# Shaping a minibinder against a Sphingobium PqqD family protein

The target, an HPr-rel-A system PqqD family protein from Sphingobium (possibly one domain of it): MTAERRYHQDSNAALCVLEDITLLYHRSSGQTHMVISPVPEILDALGEDDSPVTAAQVHARLERRYDLGEPEQAIAEIEAHLAGLTALGVVRRA

The starting binder, a 94-residue minibinder: SLGDYNGLDVFGQMSVKEVSEVVHRIFDIAERDAKEGELSFENFAIILMVVEGKVFPKFRRERKKMTKEDKRLSKELRKRYKKFRKKVFKILNQ

In silico complex, binder last:
């Protein structure tokens, strides 16, 4: 059993929200991205506090506001997005 | 629901037509927000960086594979971008 991964938002990311479109600028790398659901929602859930959290904890935060369907599938999808965001430098692993 | 885990690198997943439509919509929303005093200079800069750092480079990389329609759409988007930039810059400097 691998140690459970924990994530937190990189403070050098800036968001430009235009209705359902979100543009992301990562100041440290100078990279820009357009992101769509569920990425903005995941980032908002990460930003609720400064504590690093697991994908399951992100899921629990999102479940307050959204119907996520099957929990195991939803957590796996959140984990995949967190891994991609970590690769971009927008999210950091603790 | 969080069924769509393709929320990252959205431009890489989109056709020229799809990118053009989204970017025209970005311009429309941003112009509205600027006129209403709801678009910051930072958000304006992020929009410019997305267009110049992601959108136009994508069109350049794909130019040899673009249809006549794709080339027409990209040309129209560049014209629209020049108008957008001038108009919003003027509004924000009022």
């Amino acid at each position: 059993m691998t140690a459970e991964r924990r994530y937190h938002q990189d403070s050098n990311a800036a968001l430009c929200v235009l209705e359902d479109i979100t543009l992301l600028y990562h100041r440290s790398s100078g990279q820009t991205h357009m992101v769509i659901s569920p990425v903005p929602e995941i980032l908002d859930a990460l930003g609720e506090d400064d504590s690093p959290v697991t994908a399951a904890q992100v899921h629990a935060r999102l479940e307050r506001r959204y119907d996520l369907g099957e929990p195991e599938q939803a957590i796996a999808e959140i984990e995949a997005h967190l891994a991609g965001l970590t690769a971009l430098g927008v999210v950091r692993r603790a | 629901s969080l069924g769509d885990y393709n929320g990252l690198d959205v431009f890489g997943q989109m056709s020229v037509k799809e990118v053009s439509e989204v970017v025209h919509r970005i311009f429309d929303i941003a112009e509205r927000d600027a006129k209403e005093g709801e678009l910051s200079f930072e958000n304006f800069a992020i929009i410019l960086m997305v267009v110049e750092g992601k959108v136009f480079p994508k069109f350049r990389r794909e130019r040899k594979k673009m249809t006549k329609e794709d080339k027409r759409l990209s040309k129209e988007l560049r014209k629209r971008y020049k108008k957008f930039r001038k108009k919003v810059f003027k509004i924000l400097n009022q």

The site spans two kinds of surface. Target strands present C16, L18, I21, L23, Y25, T32 and M34, mainly to the binder's first two helices, with charged E19, D20 and R27 in adjoining loops. A region of target helices and loops, including P38, L68, I78 and L85, meets the binder's N-terminal loop.

Every structure and binding change described here is a computational prediction, not an experimental observation. Each trial makes one substitution in the baseline, the best design so far.

## Helix 2 and the target's strands

Q: Binder I46, in helix 2, packs against the target's C16 and Y25. What does I46M do?

A: Predicted binding is unchanged, and the baseline stays. Methionine keeps those partners and reaches the target's A14, L15, L23 and L24, but binder I47 loses target C16 and binder K54 no longer packs on target T32. The gains and losses may cancel.

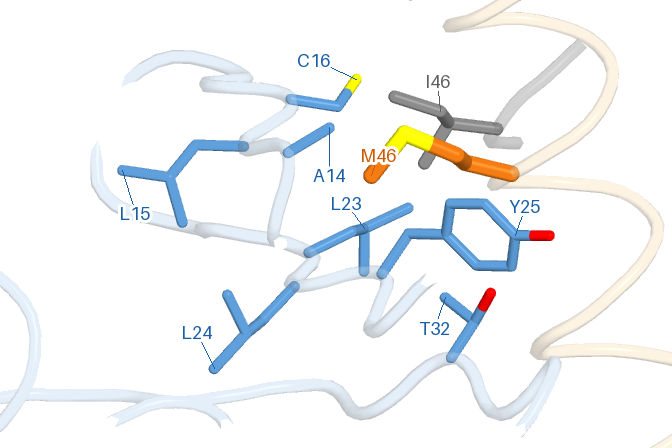
I46M, with the old side chain in gray, the new one in orange and target residues, including C16, L23 and Y25, in blue. Only one of the repeated predictions is pictured each time, with dashes for its possible hydrogen bonds; some don't hold up in repeat predictions, and the text doesn't count them.

Q: Farther along, binder K54 packs against target T32 and hydrogen-bonds to its backbone. How does K54I fare?

A: It is predicted to destabilize the complex, so lysine stays. Isoleucine still touches T32, and binder Y5 picks up target V39, but the hydrogen bond is gone. A branched, nonpolar side chain may be a poor match for this polar spot.

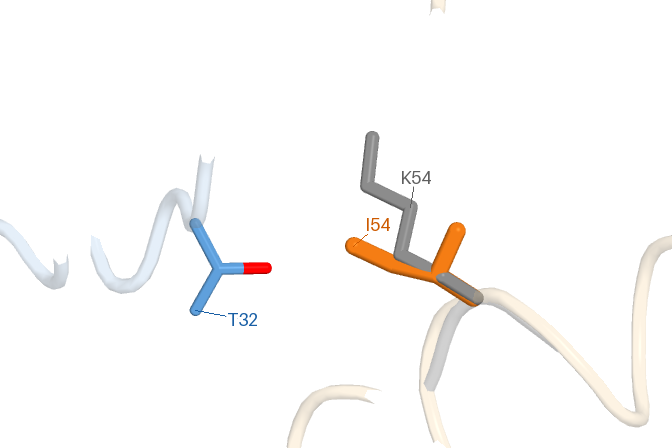
K54I beside target T32, with the old binder laid onto the new pose.

Q: Binder N43 rests against target C16. What follows from N43I?

A: Predicted affinity holds steady, and the substitution is dropped. Isoleucine touches the same cysteine, while binder I47 loses its contact with it. Extra hydrophobicity seems to buy nothing here.

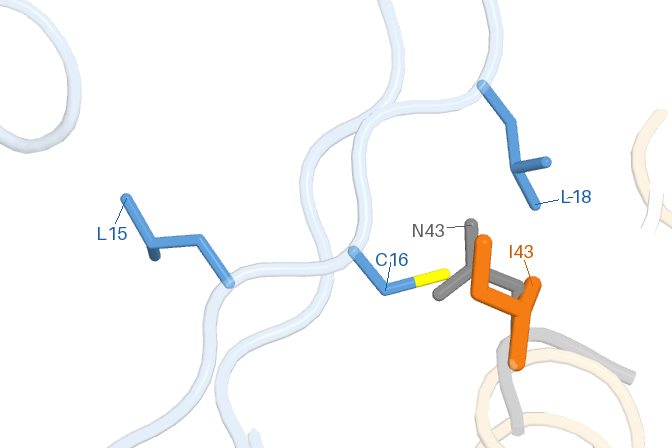
N43I near the target's L15, C16 and L18.

## From the N-terminal loop to helix 2

Q: Binder D4, in the N-terminal loop, has no lasting contact with the target. Does D4S matter?

A: Predicted binding is unchanged, so D4 remains. Serine makes no lasting contact either, suggesting that this charge contributes little.

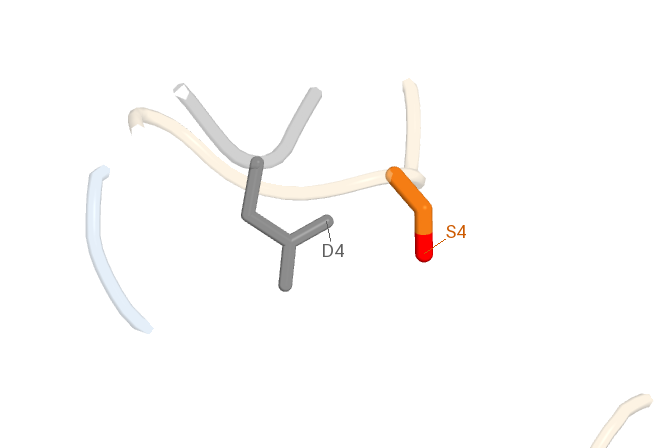
D4S, with the old binder laid onto the new pose and no target residue near enough to draw.

Q: Return to binder I46, lying against target C16 and Y25. What about I46W?

A: It is expected neither to help nor to hurt, and isoleucine stays. Tryptophan adds the target's A14 and T32, while binder V22 gains target I21 and binder V50 gains target H33. Yet binder I47 and K54 lose the same packing as with methionine. The position appears to accept larger hydrophobic groups without rewarding them.

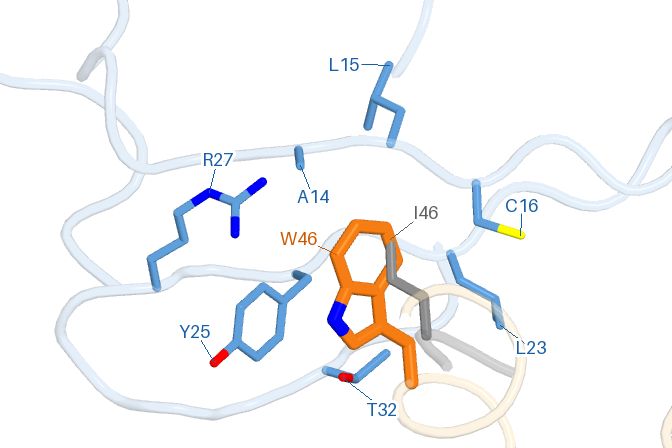
I46W among target residues including A14, C16, Y25 and T32.

Q: K54E reverses the charge of the binder lysine that packs on target T32 and bonds to its backbone. What happens?

A: Predicted affinity stays about level, and the baseline stands. Glutamate keeps the packing but loses the hydrogen bond, just as isoleucine did. That loss alone therefore cannot explain the isoleucine result. A flexible, polar side chain may matter more than the sign of its charge.

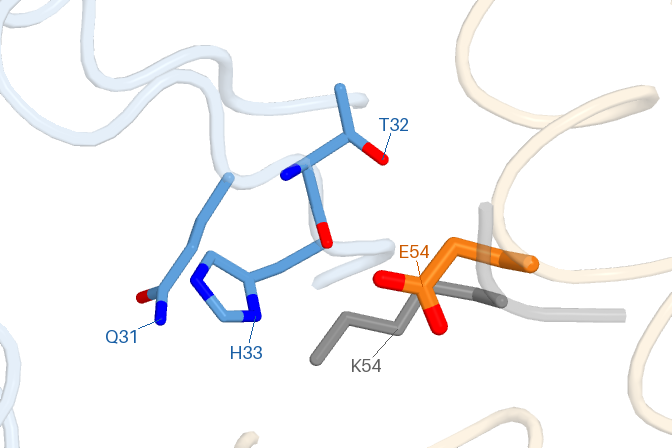
K54E beside the target's Q31, T32 and H33.

## Helices 1 and 3

Q: Binder I26, in helix 1, packs against the target's L18 and I21. What is the effect of I26E?

A: Predicted binding is much weaker, and the substitution is rejected. The variant cannot be placed on the target with confidence, so its contacts are unknown. A likely reason is that a carboxylate pressed against hydrocarbon side chains gives up water and finds no polar partner in return.

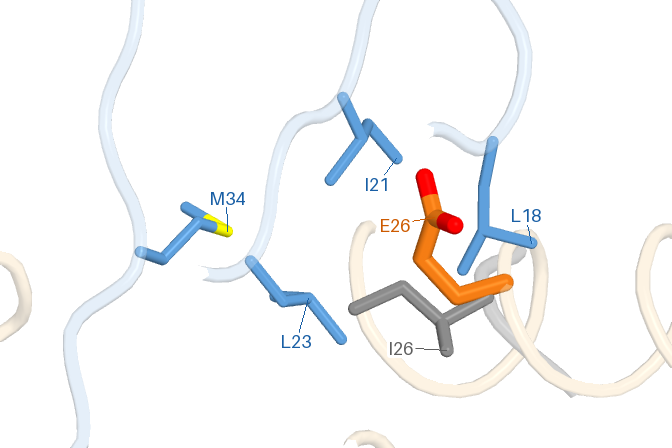
I26E, with the variant laid onto the earlier design's pose near the target's L18, I21, L23 and M34.

Q: Binder N93, in helix 3, makes no persistent contact with the target. What does N93F change?

A: Predicted binding is unchanged, and N93 is kept. The ring finds no partner, presumably because it lies too far from the interface.

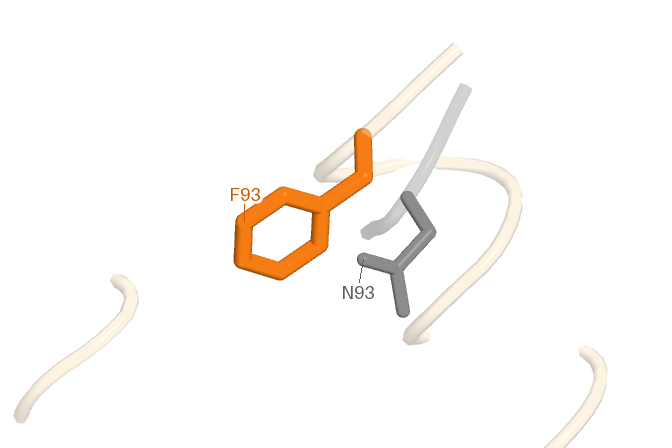
N93F, with no target residue close enough to draw.

## The N-terminal loop and the target's helices

Q: Binder G3 only grazes target E77. How does G3L fare?

A: It is predicted to stabilize the complex and becomes the baseline. Leucine packs against the target's P38, L68, A74 and I78. Its neighbors gain too: binder L2 reaches target E41 and L62, and binder S1 hydrogen-bonds to the backbone of target D67. Leucine probably fills a hydrophobic space that glycine left open, steadying the loop.

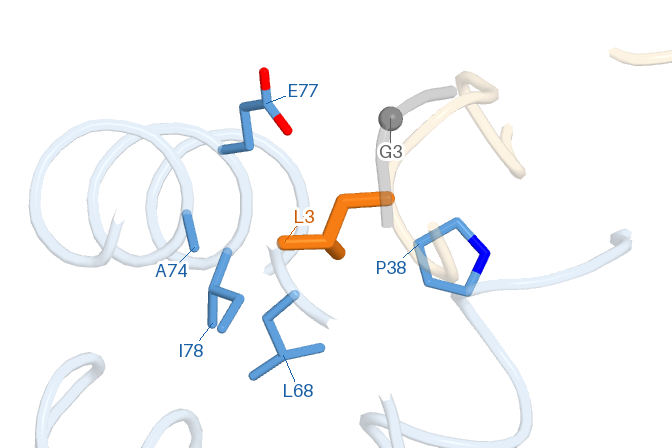
G3L among the target's P38, L68, A74, E77 and I78.

## Helices 1 and 2 along the strands

Q: Binder M49, in helix 2, lies against target Y25. What comes of M49Y?

A: Predicted affinity is about the same, so the baseline keeps methionine. Tyrosine retains Y25 and also touches target T32, but more packing here apparently adds little.

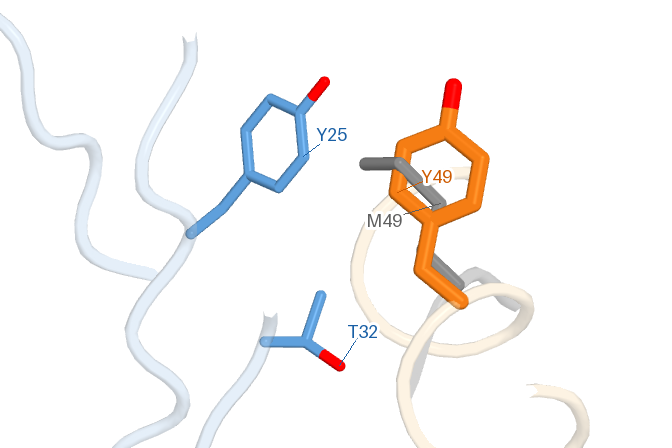
M49Y beside the target's Y25 and T32.

Q: Binder R32, in helix 1, forms a salt bridge with target E19. What does R32Q do?

A: Predicted binding is unchanged, and arginine stays. Glutamine has no stable contact with the target, so the bridge seems dispensable. Perhaps water competes for these charges, or binder R25, which also pairs with E19, is enough.

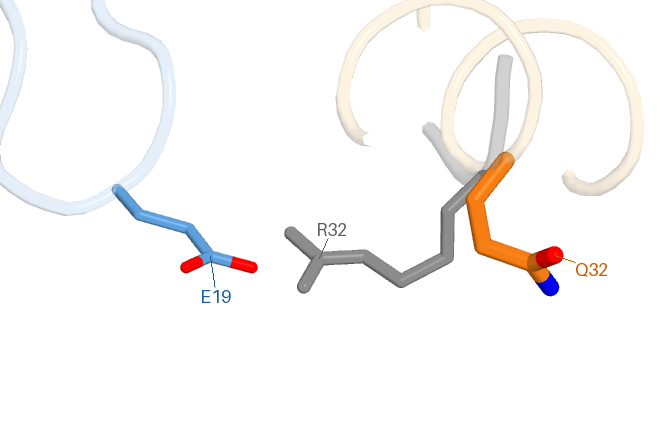
R32Q near target E19.

Q: Take binder M49 again, with its packing on target Y25. What about M49N?

A: Predicted binding is improved, and N49 joins L3 in the baseline. Asparagine gives up Y25, but packs on target T32 and hydrogen-bonds to it and to the backbone of target G30. Binder K54 also gains hydrogen bonds to target Q31 and H33. Since tyrosine touched T32 without benefit, the polar bonds are the likelier source of the gain.

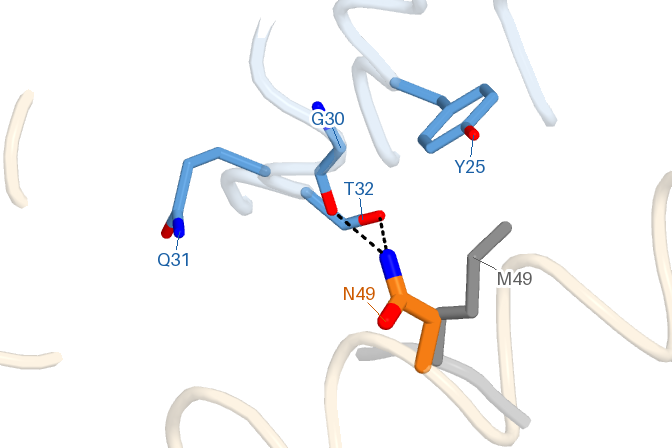
M49N near the target's Y25, G30, Q31 and T32.

Q: Next door, binder V50 packs against the target's L23 and T32. What is the result of V50F?

A: Predicted affinity increases, and F50 is carried forward. The ring keeps both partners and extends to target M34, although binder V10 loses a contact with target V35. Phenylalanine plausibly covers this largely hydrophobic surface more fully than valine can.

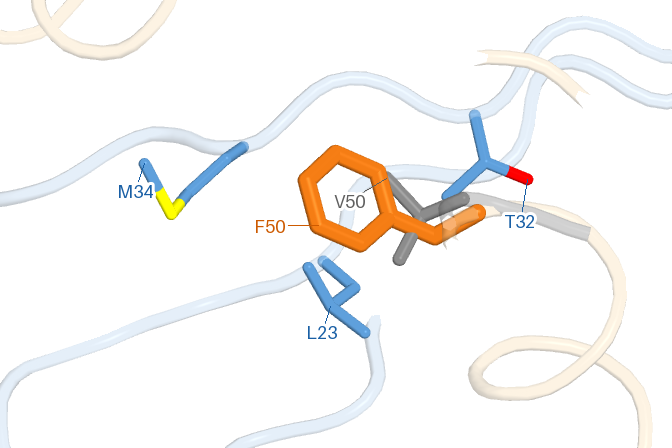
V50F against the target's L23, T32 and M34.

## The leucines of the N-terminal loop

Q: Binder L3 now sits among the target's P38, L68, A74, E77 and I78. What happens with L3K?

A: Predicted binding is weaker, so leucine stays. Lysine holds no lasting contact, even with acidic E77. Binder S1 and L2 lose their hydrogen bonds to the backbone of target D67, and L2 loses target L62. Together with the glycine comparison, this suggests that hydrophobic packing at position 3 anchors the tip of the loop.

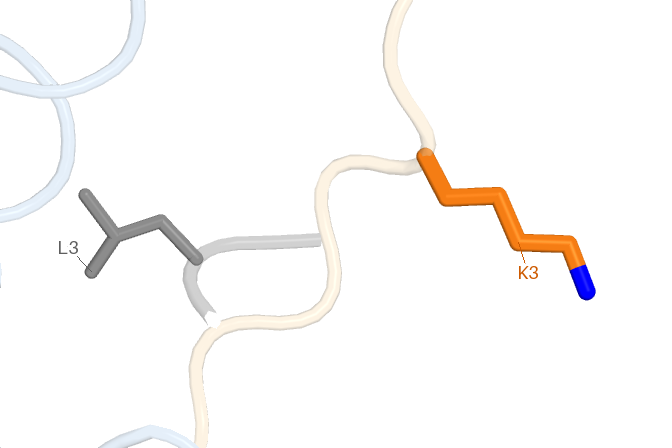
L3K, with the old binder laid onto the new pose and no target residue within drawing range.

Q: Binder L8 packs against the target's V39, H81, G84 and L85. How does L8T fare?

A: Predicted affinity decreases, and L8 is retained. Threonine touches only L85 and is probably too short and polar to fill the space leucine occupied.

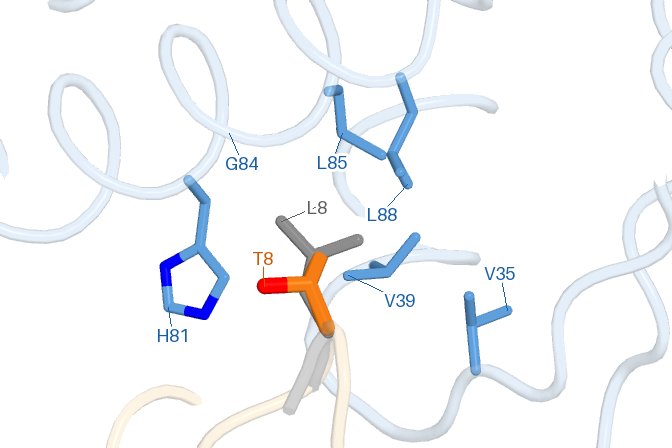
L8T near target residues including V39, H81, G84 and L85.

## Helix 2 at the strand edge

Q: In the current baseline, binder K54 hydrogen-bonds to target Q31 and H33 and to the backbone of target T32. What does K54Y do?

A: It is expected to hurt binding, so lysine remains. Tyrosine keeps a bond to the T32 backbone and packs on Q31 and T32, but loses the bonds to Q31 and H33. A rigid ring seems less able than a flexible polar chain to satisfy this edge.

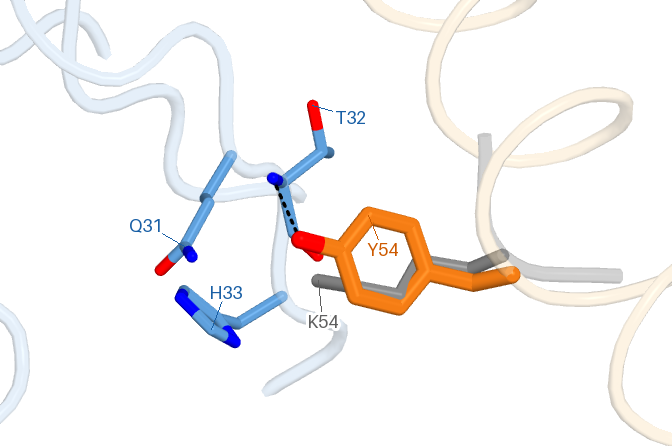
K54Y beside the target's Q31, T32 and H33.

## What this target wants

The best design overall carries G3L+M49N+V50F: SLLDYNGLDVFGQMSVKEVSEVVHRIFDIAERDAKEGELSFENFAIILNFVEGKVFPKFRRERKKMTKEDKRLSKELRKRYKKFRKKVFKILNQ

Its predicted binding is much stronger than that of the starting design, and its interface is modelled with confidence.

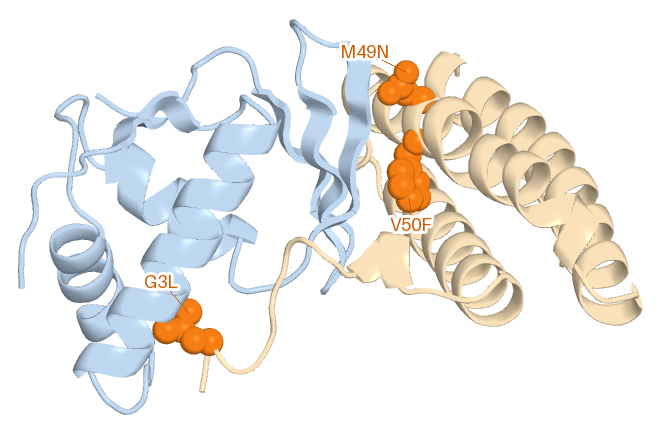
The final complex, with the target in pale blue, the binder in pale orange and the side chains that differ from the start as orange spheres.

The predictions favor hydrophobic anchors on both parts of the site. In the binder's loop, L3 fits against target P38, L68, A74 and I78, and L8 against target V39, H81, G84 and L85. Over the strands, binder I26 covers target L18 and I21, and binder F50 spans target L23, T32 and M34. Binder L2, V10, F11, M14, V22, I29 and I47 add packing, though none was varied.

Around target Q31, T32 and H33, the predictions favor polar partners: a short amide at binder position 49, which keeps its hydrogen bond to T32 in the final model, and a flexible polar side chain such as lysine at 54.

The substitutions tried at binder positions 4, 32, 43, 46 and 93 make little predicted difference, even where they add contacts or remove a salt bridge. The changes to avoid, by these predictions, are a charge at 3, a small polar residue at 8, isoleucine or tyrosine at 54 and, above all, glutamate in place of the hydrophobic side chain at 26.